The target is a 4Fe-4S ferredoxin: MSEENEEEDLTRRRLLKLAERQKIKLPRGKVIIIKDRCKGCGFCIEFCPQGVLVQSEEFNALGYHPPKLVEEPPFKVCINCSFCTSICPEFAIFSIPLEEEEEKEYG

Our starting design is a 74-residue minibinder: QREIERVLHILLRRARRKSSARARYEAVAEATAEVARLVRRKGLMSDRRFMRRVMRPLRREFRRAVTDMILERQ

The predicted pose of the binder on its target:
């Protein structure tokens, strides 16, 4: 883990906390996980730009641990960037837009 | 490998030239899809060191673009 990544990450956190005090909302996404397609490569977890995917403790039908979504609102949330959609070798994960009405019910 | 890295650098340079954060965000998304497709065609998705080398710059540029979009909405 490089020191450059950690310093950039801390600076981003400080900027986002300032934006939080101004009640700025990010666009929201919903992550769809087709667990039984996952073969446990870990790419979506490692590369998620928002850092909201982690390895789950469950086993799918193939014996792998699929990812799961873990959010920390208001800014450590899925924003439908499609990075996971692009990089999954098995097409086991993708994002879609989360509508505002769904966002309130999701709470 | 060198071909994919050359494509990556070209696409990142083009993305950085976009004048708005939204345009940079969209360009990085397109670049990610293109690079991922090439890596898959070359059978390099299992090469974790290569995947890290090409995906980390894309991830970094995404994070920068998202932060910029948040700040511009002020």
């Amino acid at each position: 883990m490089s020191e450059e990544n950690e310093e950039e990450d801390l600076t981003r956190r400080r900027l986002l906390k300032l934006a939080e005090r101004q009640k700025i909302k990010l666009p929201r996404g919903k992550v769809i996980i087709i667990k039984d397609r996952c073969k446990g490569c870990g790419f979506c977890i490692e590369f998620c730009p928002q850092g909201v995917l982690v390895q789950s403790e469950e086993f799918n039908a193939l014996g792998y641990h699929p990812p799961k979504l873990v959010e920390e609102p208001p800014f450590k949330v899925c924003i439908n960037c499609s990075f996971c959609t692009s990089i999954c070798p098995e097409f086991a994960i993708f994002s879609i837009p989360l509508e505002e009405e769904e966002e309130k019910e999701y709470g | 490998q060198r071909e994919i890295e050359r494509v990556l650098h070209i696409l990142l340079r083009r993305a950085r030239r976009k004048s708005s954060a939204r345009a940079r965000y969209e360009a990085v998304a397109e670049a990610t899809a293109e690079v991922a497709r090439l890596v898959r065609r070359k059978g390099l998705m299992s090469d974790r060191r290569f995947m890290r080398r090409v995906m980390r710059p894309l991830r970094r540029e995404f994070r920068r673009a998202v932060t910029d979009m948040i700040l511009e909405r002020q």

The structures and binding effects that follow, however plausible, are computed rather than measured.

The binder's helix 2 lies along the target from Ile79 to Phe91. Helix 3 covers a hydrophobic patch formed by target Phe43, Phe47, Pro49, Phe83 and Ile87, and its Arg52 and Arg56 form salt bridges with target Glu46. Its far end reaches target Leu15 and Leu26. Each change is made to the best design so far, the incumbent.

## Design 1: Leu58

Rank p.Leu58Val against the starting design: which binds more strongly? Prediction: neither; they look equivalent.

Both side chains reach from helix 3 to target Phe83, so the shorter one seems sufficient. The start remains the incumbent.

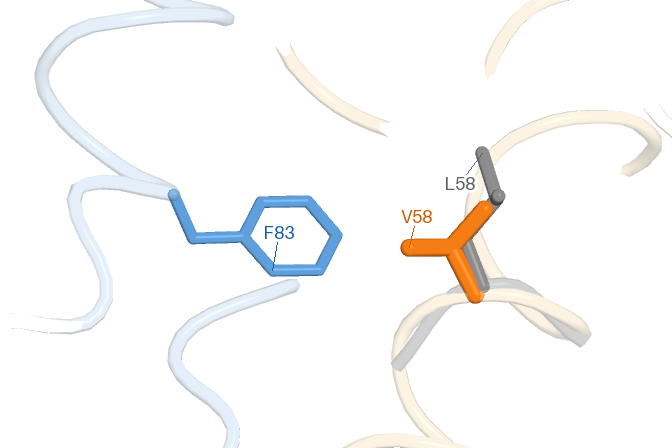
The p.Leu58Val change beside target Phe83, with the old side chain gray, the new one orange and target residues blue. Dashes in these pictures mark polar contacts in a single prediction; some don't hold up in repeat predictions, and the text doesn't count them.

## Design 2: Arg59

Can you tell whether p.Arg59Trp damages the interface? Prediction: binding likely holds.

Tryptophan keeps this helix 3 position against target Phe47, Pro49 and Phe83 but lacks arginine's hydrogen bond to the Cys48 backbone. That bond appears dispensable, and the incumbent stays.

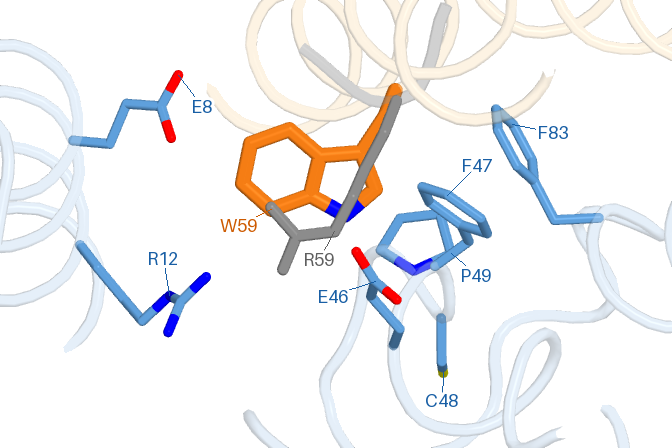
The p.Arg59Trp change with target Phe47, Cys48, Pro49 and Phe83.

## Design 3: Ala29

Does p.Ala29Arg compromise recognition of the target? Prediction: no, recognition improves.

On helix 2, alanine only grazes target Cys81. Arginine lies against it and hydrogen-bonds to target Ser82 and the Asn80 backbone. Reaching these polar loop groups probably explains the gain, and Arg29 is carried forward.

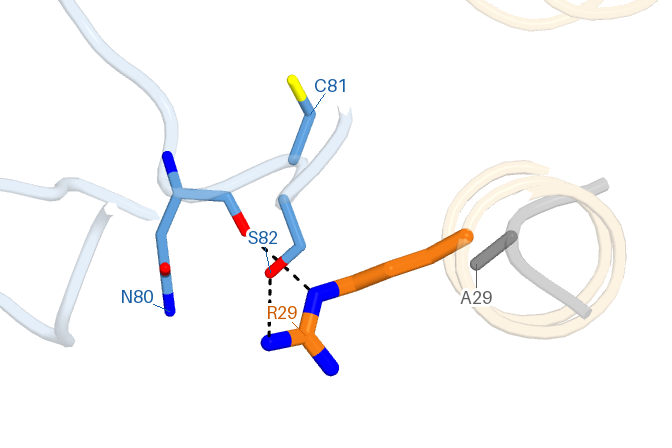
The p.Ala29Arg change with target Asn80, Cys81 and Ser82.

## Design 4: Arg40

Would p.Arg40Ile be a step backward for this binder? Prediction: yes, binding worsens.

Arginine on helix 2 donates hydrogen bonds to the backbone of target Ser86 and Cys88 and rests against Phe91. Isoleucine, shorter and nonpolar, merely brushes Ser86, which likely explains the loss. We keep Arg40.

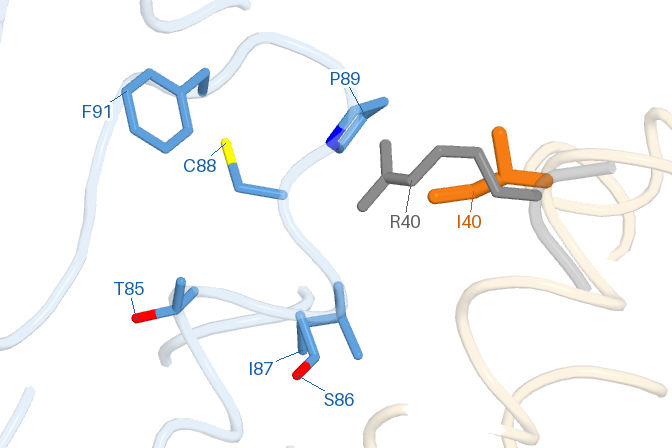
The p.Arg40Ile change with target Ser86, Cys88 and Phe91.

## Design 5: Arg52

Is binding diminished in the p.Arg52Ser design? Prediction: yes, diminished.

From helix 3, arginine pairs its charge with target Glu46 and leans on Phe47. Serine hardly reaches either, suggesting that length, charge or both matter here. Arg52 stays.

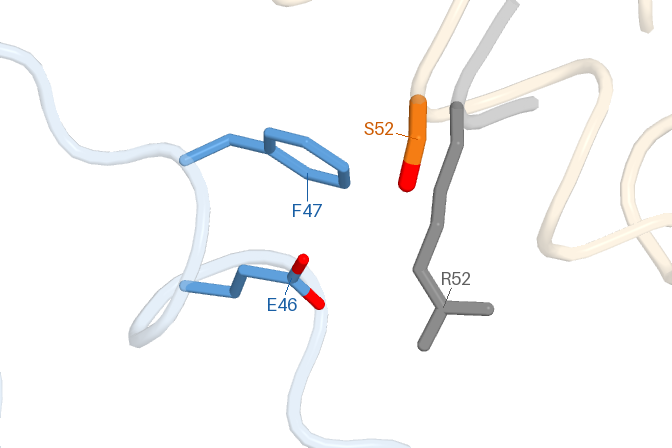
The p.Arg52Ser change with target Glu46 and Phe47.

## Design 6: Met51

Rank p.Met51Tyr against the incumbent: which binds more strongly? Prediction: the incumbent, by a wide margin.

Tyrosine retains this helix 3 position's contacts with target Phe43 and Ile87, even adding hydrogen bonds to the Ser86 and Ile87 backbone. However, binder Met45 loses touch with target Ile87. Perhaps the rigid ring crowds a site that suits flexible methionine, which we retain.

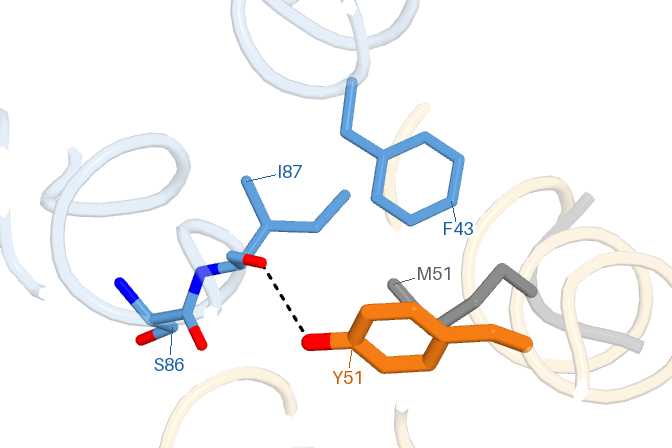
The p.Met51Tyr change with target Phe43, Ser86 and Ile87.

## Design 7: Arg73

Would you say p.Arg73Gln damages the interface? Prediction: no, it likely benefits binding.

Near the end of helix 3, arginine has no steady partner. Glutamine settles against target Ile24 and Lys25 and hydrogen-bonds to the Lys25 backbone, while binder Ile70 also reaches target Ile24. This may secure the helix tip, and the design becomes the incumbent.

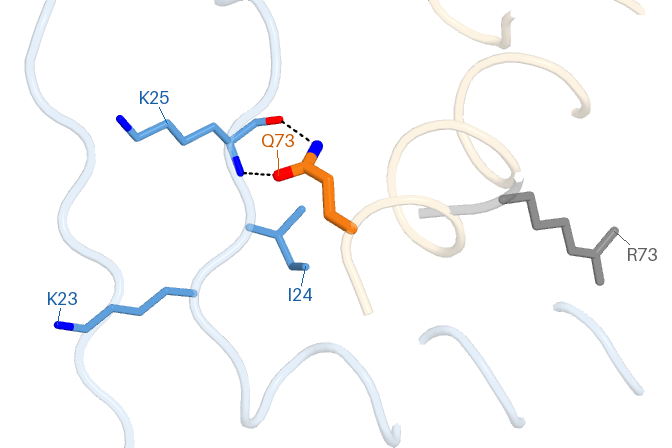
The p.Arg73Gln change with target Ile24 and Lys25, the old binder overlaid on the new pose.

## Design 8: Arg59 again

Does p.Arg59Val compromise recognition? Prediction: no, recognition improves.

Valine meets target Phe47, Pro49 and Phe83, as does arginine, which by now lacks its backbone hydrogen bond. Elsewhere, contacts shift both ways. A compact hydrophobic group may suit this patch better than charged arginine or bulky tryptophan, though tryptophan's result comes from an earlier incumbent. Val59 is carried forward.

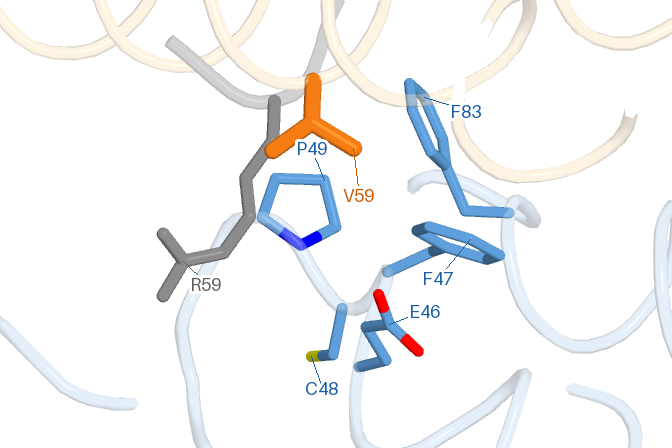
The p.Arg59Val change with target Phe47, Pro49 and Phe83.

## Design 9: Met69

Would p.Met69Arg be a step backward? Prediction: no, more like standing still.

Late in helix 3, a glancing contact with target Leu26 gives way to contact with Pro27. The trade seems even, and methionine stays.

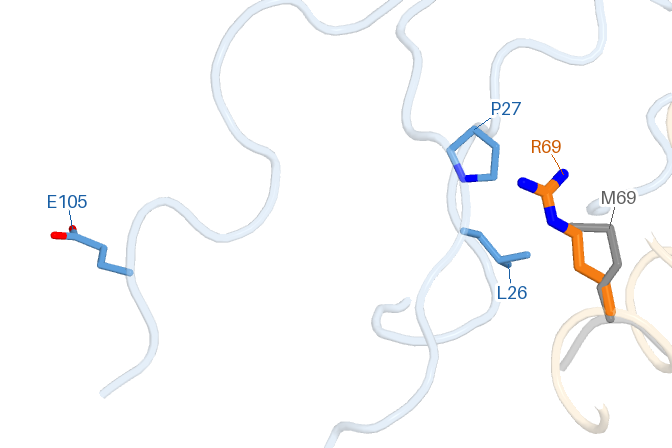
The p.Met69Arg change with target Leu26 and Pro27.

## Design 10: Tyr25

Is binding diminished in the p.Tyr25Asn design? Prediction: no, it is undiminished.

Tyrosine on helix 2 rests against target Pro27, whereas asparagine finds no lasting contact. The ring apparently contributes little in this design, but the incumbent stands.

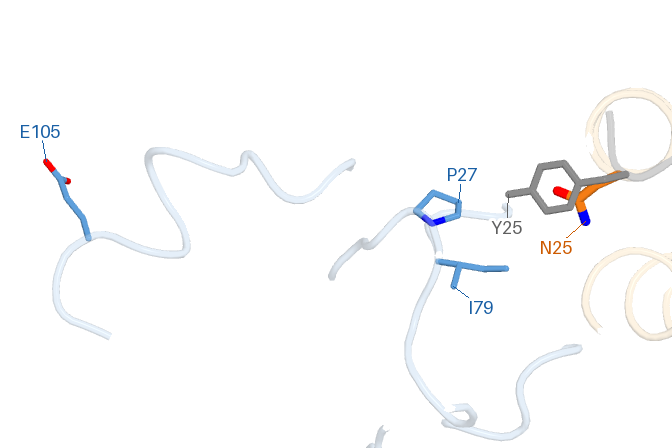
The p.Tyr25Asn change with target Pro27 and Ile79.

## Design 11: Met45

Which binds more strongly, p.Met45Leu or the incumbent? Prediction: neither; they look equivalent.

In the loop between helices 2 and 3, methionine touches target Ile87 and Pro89, and leucine only Pro89. Either hydrophobic residue seems adequate, and Met45 remains.

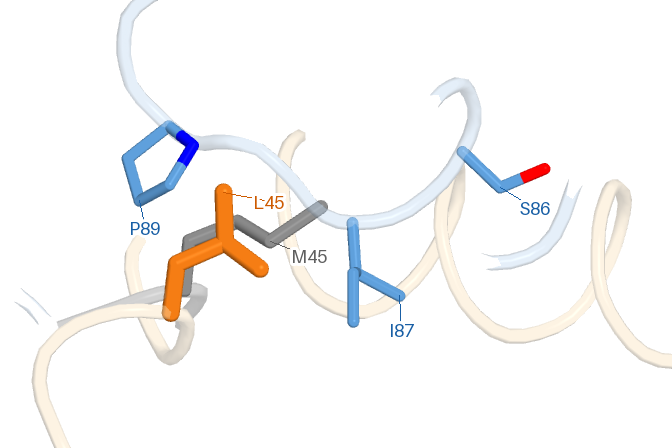
The p.Met45Leu change with target Ile87 and Pro89.

## Design 12: Phe62

Can you tell whether p.Phe62Met damages the interface? Prediction: it likely benefits binding.

Both residues extend from helix 3 to target Pro49, Ile79, Cys81 and Phe83, so these partners alone do not explain the gain. Flexible methionine may let the surfaces settle together, since binder Arg22 gains contact with target Pro27, and binder Tyr25 with target Ile79 and the Asn80 backbone. Met62 joins the incumbent.

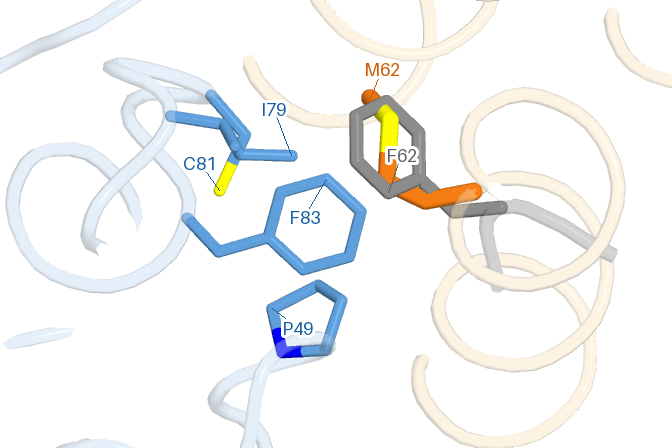
The p.Phe62Met change with target Pro49, Ile79, Cys81 and Phe83.

## Design 13: Ala33

Does p.Ala33Lys compromise recognition? Prediction: no, recognition is unaffected.

Alanine on helix 2 skims target Ser86, and lysine, for all its length, only skims Ser82 and Ser86. The position looks peripheral, and alanine stays.

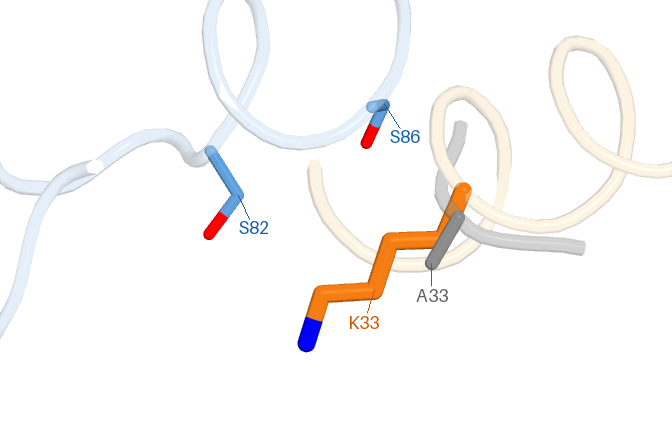
The p.Ala33Lys change with target Ser82 and Ser86.

## Design 14: Val66

Would p.Val66Ile set this binder back? Prediction: no, it holds its ground.

The slightly larger side chain on helix 3 exchanges target Leu26 for Gln50 and Ile79, apparently with no net benefit. We keep valine.

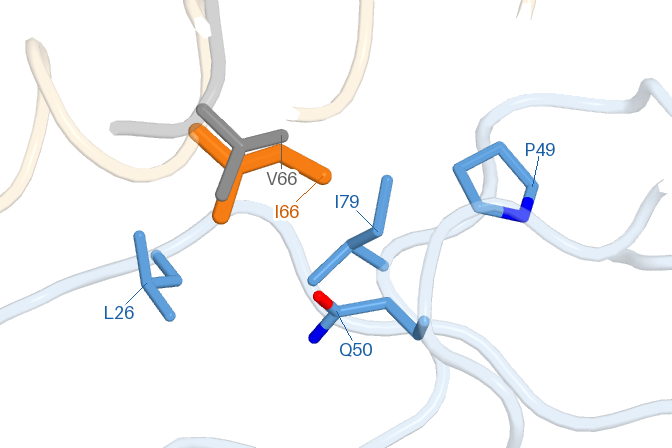
The p.Val66Ile change with target Leu26, Gln50 and Ile79.

## Design 15: Ala36

Is binding diminished with p.Ala36Gln? Prediction: no, it is undiminished.

Glutamine on helix 2 keeps alanine's contact with target Ser86 and adds Ile87. The cost of immobilizing a longer polar side chain may offset that addition. The incumbent is unchanged.

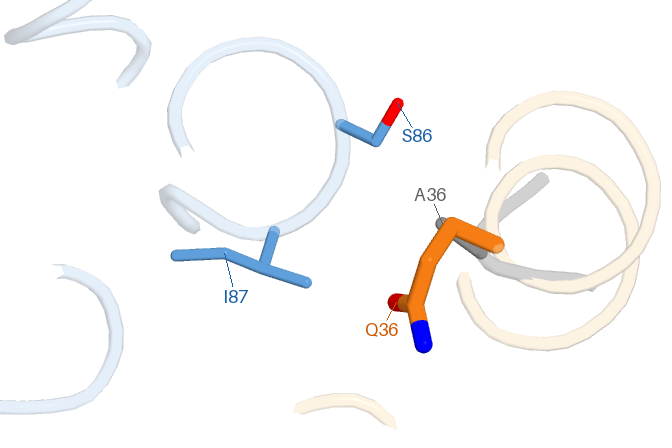
The p.Ala36Gln change with target Ser86 and Ile87.

## Design 16: Met69 again

Rank p.Met69Gln against the incumbent: which binds more strongly? Prediction: they look evenly matched.

Methionine now touches target Leu26 and Pro27, while glutamine keeps only Leu26. With arginine also tolerated, this position seems undemanding, and Met69 stays.

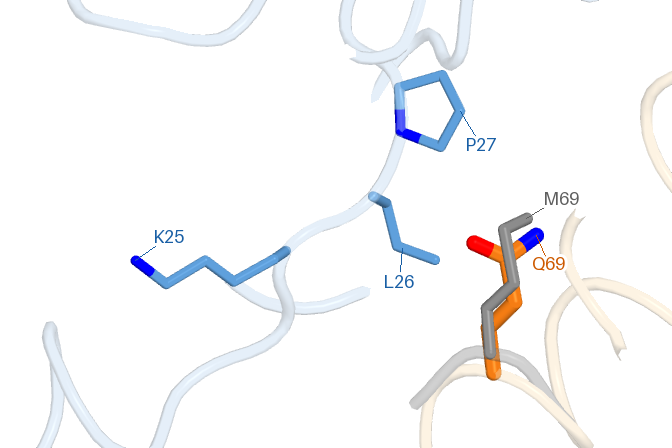
The p.Met69Gln change with target Leu26 and Pro27.

## Design 17: Met55

Would you say p.Met55Arg damages the interface? Prediction: yes, binding likely suffers greatly.

Methionine on helix 3 sits among target Phe47, Phe83 and Ile87. Arginine loses Phe83 and hydrogen-bonds to Ser86, while binder Arg48 loses its salt bridge to target Glu46. The new bonds probably cannot repay the cost of burying a charge in this hydrophobic patch. We keep methionine.

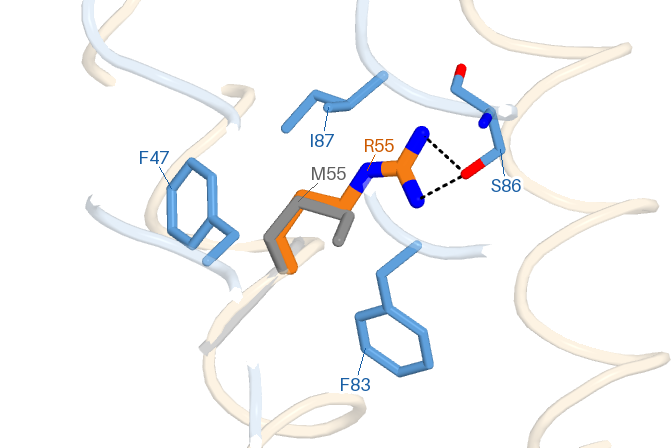
The p.Met55Arg change with target Phe47, Phe83, Ser86 and Ile87.

## What does this target want?

The best design combines p.Ala29Arg, p.Arg59Val, p.Phe62Met and p.Arg73Gln. It is predicted to bind far better than the start, with a confidently modelled interface.

Its sequence is: QREIERVLHILLRRARRKSSARARYEAVREATAEVARLVRRKGLMSDRRFMRRVMRPLVREMRRAVTDMILEQQ

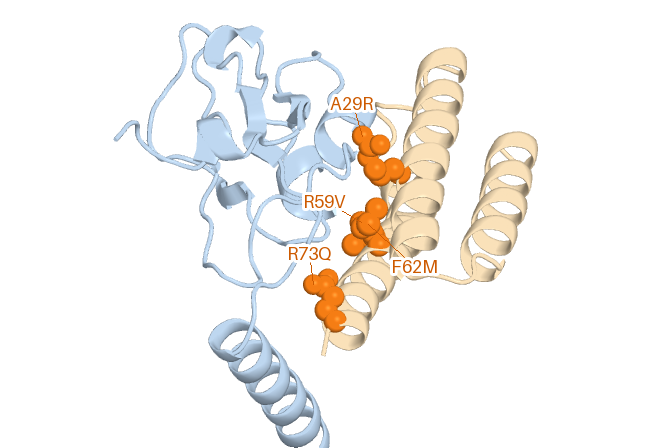
The final complex, with the target pale blue, the binder pale orange and side chains that differ from the start as orange spheres.

At the centre, the predictions favor compact or flexible hydrophobic side chains: methionine at binder positions 51, 55 and 62 and valine at 59, covering target Phe43, Phe47, Pro49, Phe83 and Ile87. Around them, they favor polar side chains long enough to reach a partner. Binder Arg29 and Arg40 bond to the target backbone from Asn80 to Cys88, binder Arg52 pairs with target Glu46, and binder Gln73 meets the backbone of target Lys25.

Binder positions 25, 33, 36, 45, 58, 66 and 69 appear to tolerate the changes tried. The predictions argue against shorter, uncharged replacements for Arg40 or Arg52, and most strongly against tyrosine at 51 or arginine at 55, even though both add hydrogen bonds.